The target is a DUF6314 domain-containing protein from Rhodospirillales: MRNPDSVFFISDLKGFLQGSWNLVRTIDDRRARQDGALTGTASFTAAGAELVYQEEGRLVIGDPANPVYAGPVLQSYRYAFPAPPKAEVRFRDGRFFHDLDLSQGLWACTHLCDPDRYAGEFTVLDADRWRVVWTVTGPRKEQTLDSTYRRAL

The starting design is a 94-residue minibinder: RKEEIEELIEELEDVLEKLDNGEEIEPVSAYIDDEDDDTPISVLVYSYKDGDVPVYGVYFNDGNSPFILVFSLDVEEIKEEIQEVIDRLEELLE

Folding the sequences together gives this model.
């Protein structure tokens, strides 16, 4: 049994990413048995040869009808493109986060933020959707962050 | 903006002192936005009861990753995360 059409190849990663995306993320913290959800937008905006990633959303922790926390969140990264299907992703301060190559529509990467390990799995679902799952493990963490991006208009 | 960050640091230090003394904490919730050029700062430190057991939560994001999102039953773990938030805020005052 094969599922060959569930993966969409990207040869021009900058062109694919540039623009605006609707973002939905679930957060599962198994150590504290706490769930979270984020709904918002992400944008990739040109800055010379790079893209600046900005996300803005509303994070809800716990039951949406009676949350433990609900409020705004923001995140930013810098994307450089050393080759058409490839990116290098950095934090705002320039430290390296991870690489990305979606030429095969799938990518796995790891970021070590001692003592924690971030394992990322990227999937291009089609021309207008992609997903990333981050698994965070450490002596005090066991979390999964599952994000789906859908191209906005 | 510096004044808001300094006040937030003082609030977080007060939380650490209460935790050291085994006292219940007051939640800290701050959103510091500088429309001119800086990434907004979001901080949340809280506790809630699951039965008789307090559960602590810390969230911090200054636009630099990694962001901090931690839930714990262990007061010493939460104190360490709160101190990390203070350290990150102090870096922003440089």
């Amino acid at each position: 049994m094969r599922n060959p059409d569930s993966v969409f190849f990207i040869s021009d990663l900058k062109g694919f990413l540039q623009g605006s995306w609707n973002l939905v993320r679930t957060i599962d913290d198994r150590r504290a048995r706490q769930d979270g959800a984020l709904t918002g937008t992400a944008s990739f905006t040109a800055a010379g040869a790079e893209l600046v990633y900005q996300e803005e959303g509303r994070l809800v922790i716990g039951d949406p009808a009676n949350p433990v926390y609900a409020g705004p969140v923001l995140q930013s990264y810098r994307y450089a493109f050393p080759a058409p299907p490839k990116a290098e992703v950095r934090f705002r301060d320039g430290r390296f986060f991870h690489d990305l190559d979606l030429s095969q529509g799938l990518w796995a990467c790891t970021h070590l933020c001692d003592p924690d390990r971030y394992a990322g799995e990227f999937t291009v679902l089609d021309a207008d959707r992609w997903r990333v799952v981050w698994t965070v493990t450490g002596p005090r963490k066991e979390q999964t962050l599952d994000s789906t991006y859908r191209r906005a208009l | 903006r510096k004044e808001e960050i300094e006040e937030l640091i003082e609030e977080l230090e007060d939380v650490l002192e209460k935790l050291d003394n085994g006292e219940e904490i007051e939640p800290v919730s701050a959103y510091i936005d500088d429309e001119d050029d800086d990434t907004p700062i979001s901080v949340l430190v809280y506790s809630y009861k699951d039965g008789d057991v307090p559960v602590y939560g810390v969230y911090f994001n200054d636009g630099n990753s990694p962001f901090i999102l931690v839930f714990s039953l262990d007061v010493e773990e939460i104190k360490e995360e709160i101190q990390e938030v203070i350290d990150r805020l102090e870096e922003l005052l440089e």

The site lies mostly on the target's β-strands, which offer hydrophobic side chains such as Ile27, Leu59, Ile61, Tyr69, Val73 and Leu74, along with polar Gln34. Target loops add Phe91 and the positively charged Arg31, Arg92 and Arg140. The binder meets this surface with four strands, their loops and its second helix. All structures and binding effects described here are computed, not measured. Each variant is made from the best design so far, called the template, and compared with it. Substitutions always refer to the binder.

We begin with P66S+L69A. The binder's loop residue Pro66 rests against target Phe91 and Cys113, while its Leu69, in strand 4, touches target Ile27 and makes a backbone hydrogen bond to Gln143. Placed in the template, the pair shifts predicted binding unfavorably. The complex can no longer be modelled reliably, so there are no new contacts to read. Lost hydrophobic surface is a plausible cause, at either position or both.

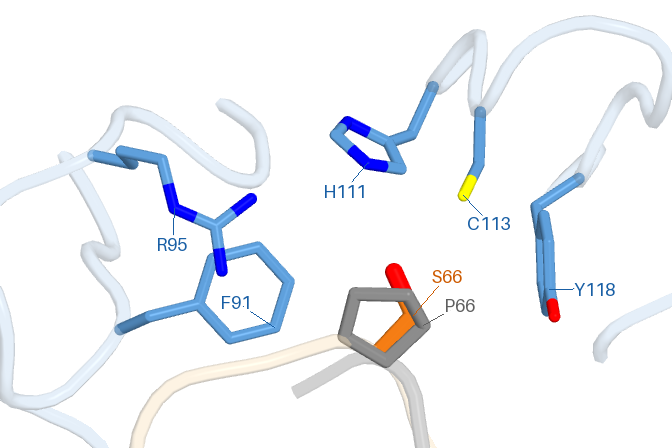
P66S is shown near target Phe91 and Cys113, with the old side chain gray, the new one orange and target residues blue. Only one of the repeated predictions is pictured each time, with dashes for its possible hydrogen bonds; a bond that most other predictions lack is treated as absent in the text.

In F67L+F71V, two rings give way to aliphatic side chains. Binder Phe67 touches target Leu145, and binder Phe71 lies against target Asp29, Ala32, Gln34 and Ile61. This binder is predicted to be comparable to the template, which stays. Its Leu67 makes only glancing contacts and its Val71 keeps target Asp29 and Ala32. New hydrogen bonds from the binder's loop to target Gln75 and Asp93 may compensate.

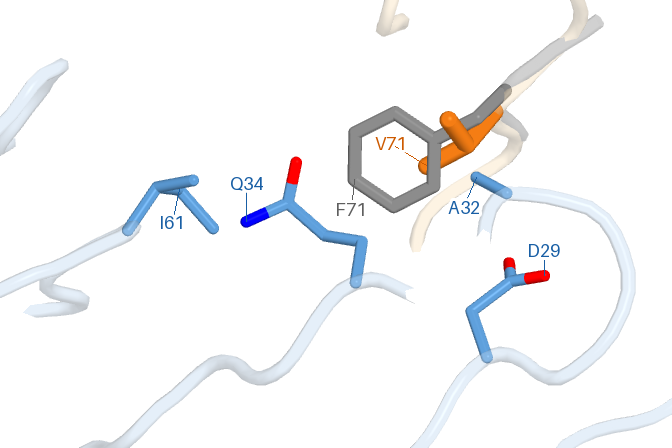
F71V is shown with target Asp29, Ala32, Gln34 and Ile61.

P66L+E80W changes the proline beside target Phe91 and Cys113, and a helix glutamate that forms a salt bridge with target Arg140. The variant shows essentially unchanged binding in the prediction and is not kept. Binder Leu66 lies among target Phe91, Phe97, His111 and Tyr118, an aromatic patch that appears to accept another nonpolar residue. The tryptophan only grazes Arg140.

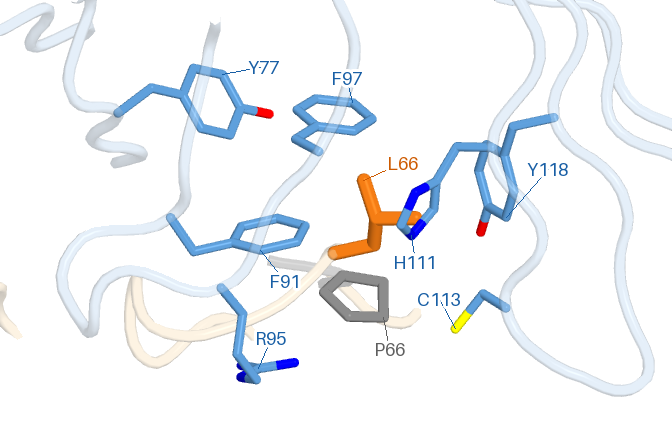
P66L is shown with target Phe91, Phe97, His111 and Tyr118.

D38E+Y46S alters a loop aspartate just within reach of target Arg92 and a strand 2 tyrosine that contacts target Val68. Together they leave computed binding about where it was, and the template stands. The longer glutamate forms a salt bridge with Arg92, while the serine nearly loses Val68. A gain and a loss may cancel, or both may be unimportant.

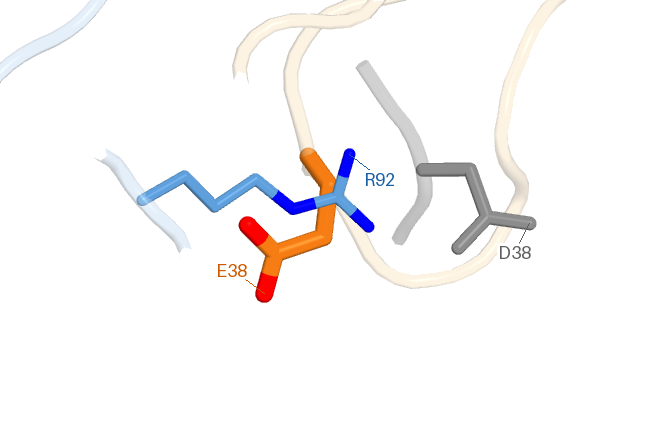
D38E is shown beside target Arg92.

E77D shortens a helix 2 glutamate that pairs with target Arg31 and Arg140. The resulting binder is a comparable hit by prediction and is not adopted. Its Asp77 still touches Arg140 but loses both salt bridges. Binder Glu81 now pairs with Arg140, suggesting that acids on this helix can stand in for one another.

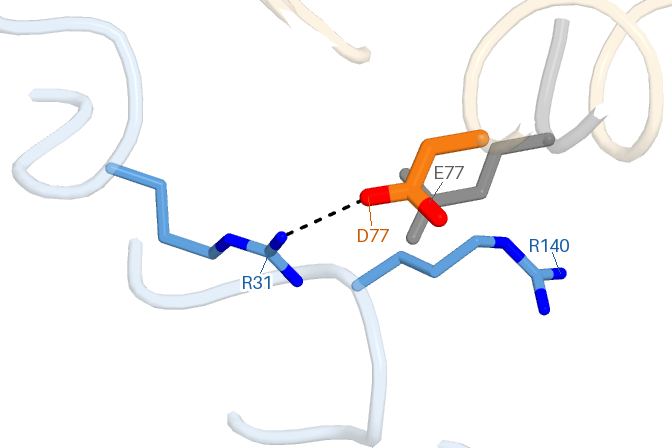
E77D is shown with target Arg31 and Arg140.

G63E+S65R replaces two small loop residues. The glycine lightly brushes target Gln75, Ser76 and Arg92, and the serine does the same to Gln75, Phe91 and Arg95. The variant shows greatly improved predicted binding and becomes the template. Binder Glu63 contacts target Ser76 and holds Arg92 through both a salt bridge and a hydrogen bond between backbones. The backbone of binder Arg65 bonds to target Gln75. Elsewhere, hydrogen bonds form to target Tyr69 and Pro72, while one to Leu74 is lost. Anchoring the loop at Arg92 is a likely reason for the gain, though the two substitutions are not separated here.

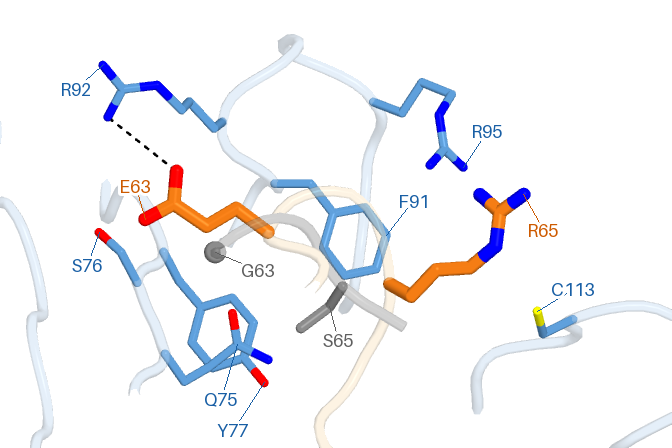
G63E+S65R is shown with target Gln75, Ser76, Phe91 and Arg92.

T39A removes the hydroxyl from a loop threonine that hydrogen-bonds to target Arg92. In the new template, it shifts modelled binding sharply for the worse. The alanine still touches Arg92 but makes no hydrogen bond, and nearby binder residues lose contacts with target Gly71, Pro72 and Leu74. The threonine probably helps seat this whole stretch.

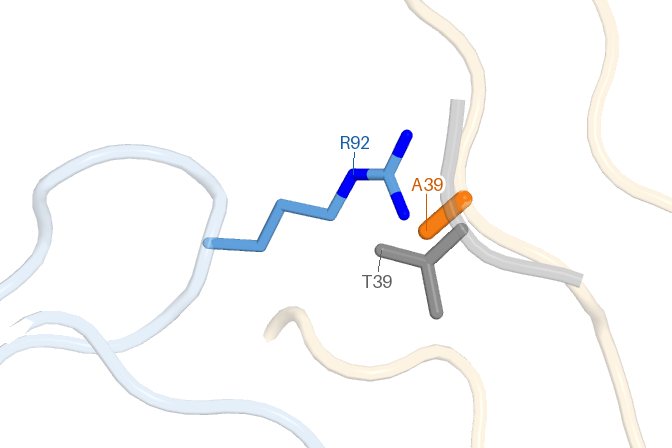
T39A is shown beside target Arg92, with the old binder laid onto the new pose.

Y46F+I68M changes the strand 2 tyrosine, now against target Tyr69, and a strand 4 isoleucine that touches target Val136 and Lys141. This binder is predicted to be a much stronger hit, and both substitutions are carried forward. The phenylalanine keeps Tyr69 and adds target Leu59, while the methionine retains Lys141. Binder Tyr48 reaches target Ile61 and binder Asp50 bonds to target Gln34, although some hydrogen bonds disappear, including that of binder Thr39. Shedding the tyrosine hydroxyl may suit the hydrophobic surface at Leu59, but the credit belongs to the pair.

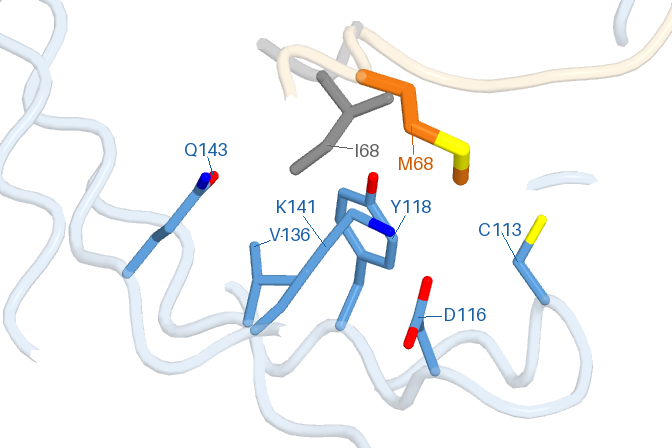
I68M is shown with target Tyr118, Val136 and Lys141.

In Y59K+E81Y, the outgoing strand 3 tyrosine lies on target Val73 and hydrogen-bonds to the backbone of Leu74, and the outgoing helix glutamate pairs with target Arg140. The variant shows reduced binding in the prediction. The lysine keeps Val73 without the hydrogen bond, and the new tyrosine scarcely reaches Arg140. Either lost polar interaction could account for the decline.

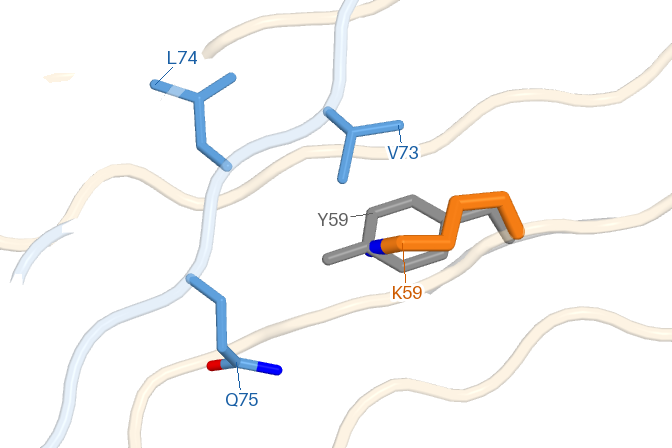
Y59K is shown with target Val73, Leu74 and Gln75.

E81D shortens that same partner of target Arg140. Placed in the template, it leaves expected binding about the same and is not retained. The aspartate preserves the salt bridge, and the backbone of binder Glu77 adds a hydrogen bond to Arg140. With the charge conserved, length seems to matter little here.

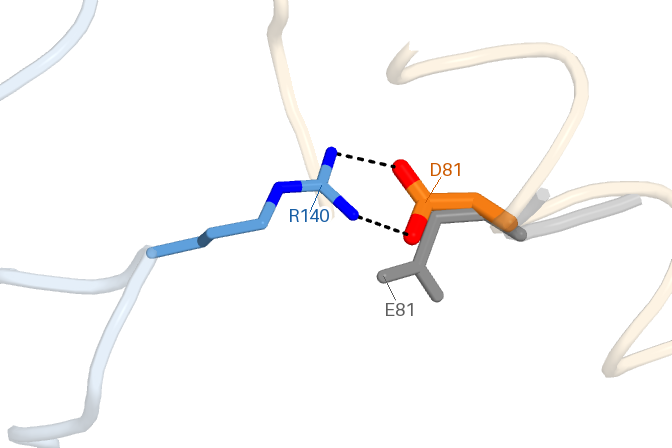
E81D is shown beside target Arg140.

Y48L+S72W changes a strand 2 tyrosine that hydrogen-bonds to target Gln34 and touches Ile61 and Val68, along with a strand 4 serine that has no consistent target contact. The binder is computed to be a far weaker hit than the template. The leucine loses the hydrogen bond and Ile61, and binder Asp50 and Val55 also let go of Gln34. The tryptophan reaches target Ala32. Unravelling the contacts around Gln34 is a likely cause, though the added bulk may contribute.

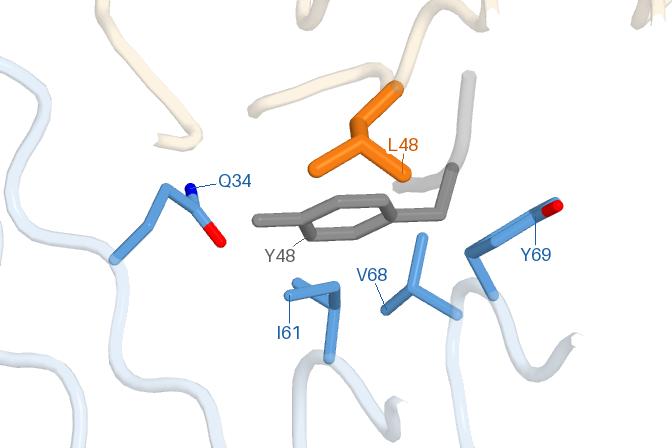
Y48L is shown with target Gln34, Ile61 and Val68.

L69W enlarges the strand 4 leucine, which now touches target Leu59 and bonds through its backbone to Gln143. The variant shows greatly reduced predicted binding. The tryptophan keeps both interactions and adds target Ile27 and Val73, yet other binder residues lose contacts with target Gln34 and a hydrogen bond to Leu74. The large ring may wedge the surfaces apart. A residue can gain contacts while the interface as a whole suffers.

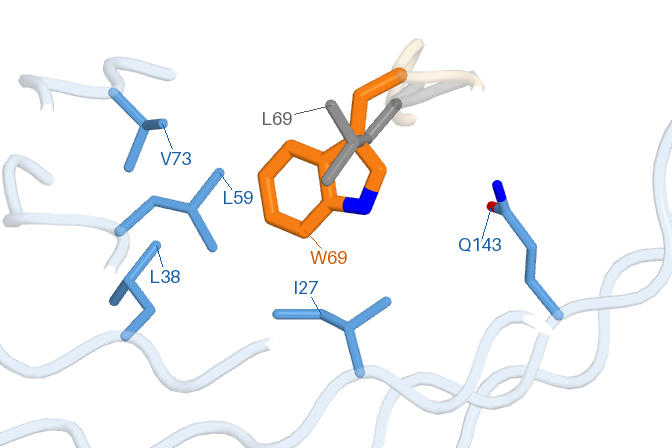
L69W is shown with target Ile27, Leu59, Val73 and Gln143.

D20S removes a negative charge from helix 1, where the aspartate has no lasting contact with the target. It shifts computed binding favorably and joins the template. The serine has no lasting contact either, so the contacts do not explain this result.

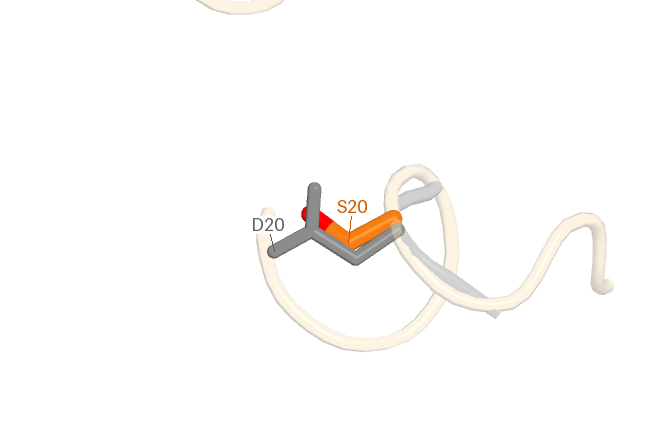
D20S is shown with no target residue near enough to draw.

R65P+E81A replaces two residues that now make only faint contacts: the loop arginine with target Gln75, Tyr77, Phe91 and Cys113, and the helix glutamate with target Lys141. This binder is a much weaker hit by prediction, and its placement on the target becomes uncertain. Proline restricts the backbone and lacks an amide hydrogen, so it may distort the loop next to binder Pro66. A cost from losing the acid cannot be excluded.

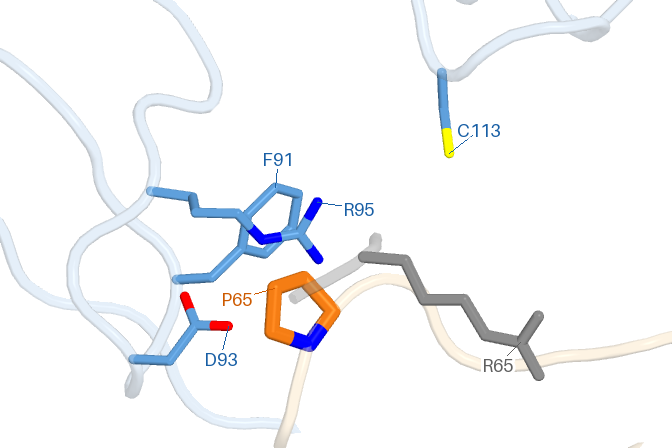
R65P is shown with target Phe91, Asp93, Arg95 and Cys113.

P66Q changes the loop proline, which now sits among target Phe91, Phe97, Cys113 and Tyr118. The variant shows sharply reduced modelled binding. The glutamine hydrogen-bonds to target Tyr77 and keeps Phe97 and Tyr118, but gives up Phe91 and Cys113. Binder Glu63 also loses a backbone bond to target Asp93. This patch seems to prefer a nonpolar occupant, which fits the earlier serine and leucine variants too.

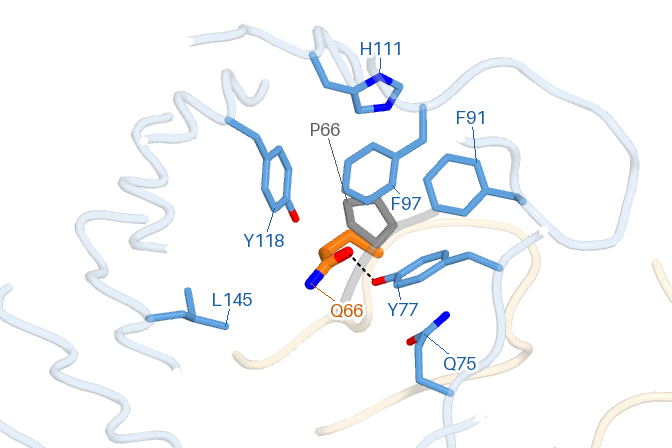
P66Q is shown with target Tyr77, Phe91, Phe97 and Tyr118.

Y31L exchanges a strand 1 tyrosine that leans on target Leu74. In the template it leaves predicted binding roughly where it was, so the tyrosine stays. The leucine touches target Pro72, Val73 and Leu74, while binder Asn61 and Glu63 lose hydrogen bonds to the target backbone. Broader packing may offset those losses.

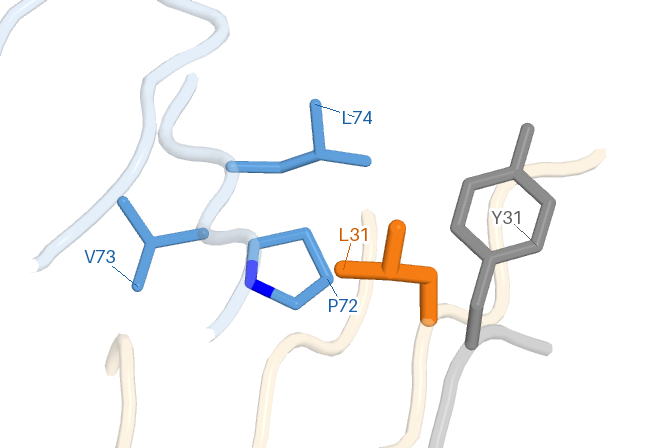
Y31L is shown with target Pro72, Val73 and Leu74.

L44Y+E63G alters a strand 2 leucine lying on target Tyr69, Gly71 and Pro72, and the loop glutamate whose backbone now bonds to those of target Arg92 and Asp93. The binder is predicted to be a weaker hit and is set aside. The tyrosine gains a hydrogen bond to the Pro72 backbone but loses Gly71, and binder Phe46 leaves target Leu59. The glycine keeps only the backbone bond to Arg92. Crowding on strand 2, a more flexible loop, or both could be responsible.

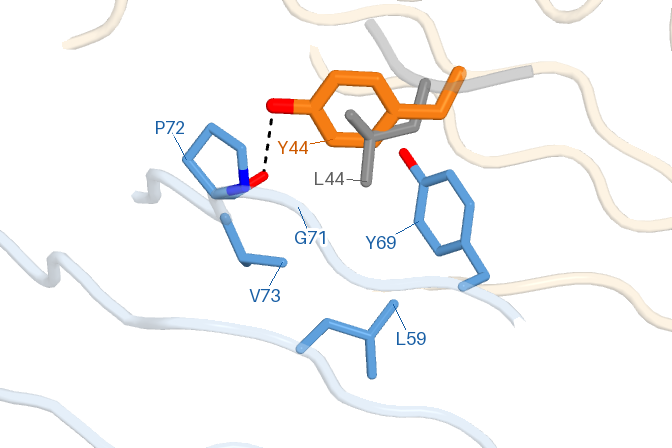
L44Y is shown with target Leu59, Tyr69, Gly71 and Pro72.

The best design overall carries D20S+Y46F+G63E+S65R+I68M. Its interface is modelled with confidence, and it is predicted to bind far better than the starting design: RKEEIEELIEELEDVLEKLSNGEEIEPVSAYIDDEDDDTPISVLVFSYKDGDVPVYGVYFNDENRPFMLVFSLDVEEIKEEIQEVIDRLEELLE

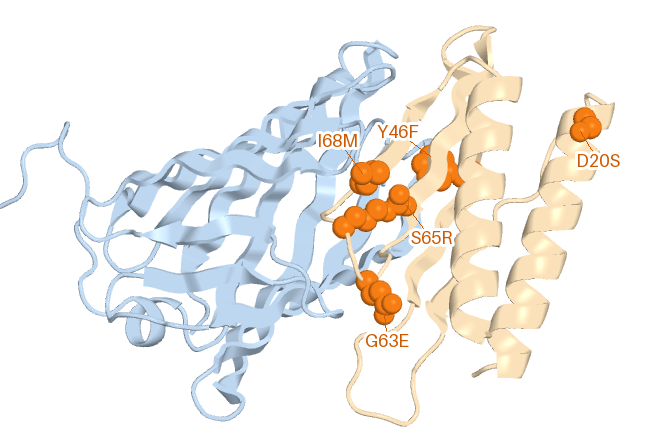
The final complex is shown with the target pale blue, the binder pale orange and side chains that differ from the start as orange spheres.

For this target, the predictions favor a closely fitted hydrophobic sheet. Binder Leu44, Phe46, Tyr59 and Leu69 cover the surface around target Leu59, Tyr69 and Val73, and Phe46 is favored together with binder Met68. Hydrogen-bonding residues appear to secure that packing: binder Tyr48 and Asp50 at target Gln34, binder Tyr59 at the backbone of target Leu74, and binder Thr39 beside target Arg92. In the binder's loop between strands 3 and 4, the predictions favor Glu63 with Arg65, followed by a nonpolar residue at position 66 for the target's aromatic patch.

Binder positions 31, 67 and 71 appear to tolerate smaller hydrophobic side chains, and the helix acids facing target Arg31 and Arg140 accept aspartate at position 77 or 81. Serine is favored at binder position 20 for reasons the interface does not reveal. The clearest predicted liabilities are alanine at 39, glutamine at 66 and tryptophan at 69. Paired substitutions also caution, less directly, against proline at 65, extra bulk at 44 and removing the tyrosines at 48 and 59.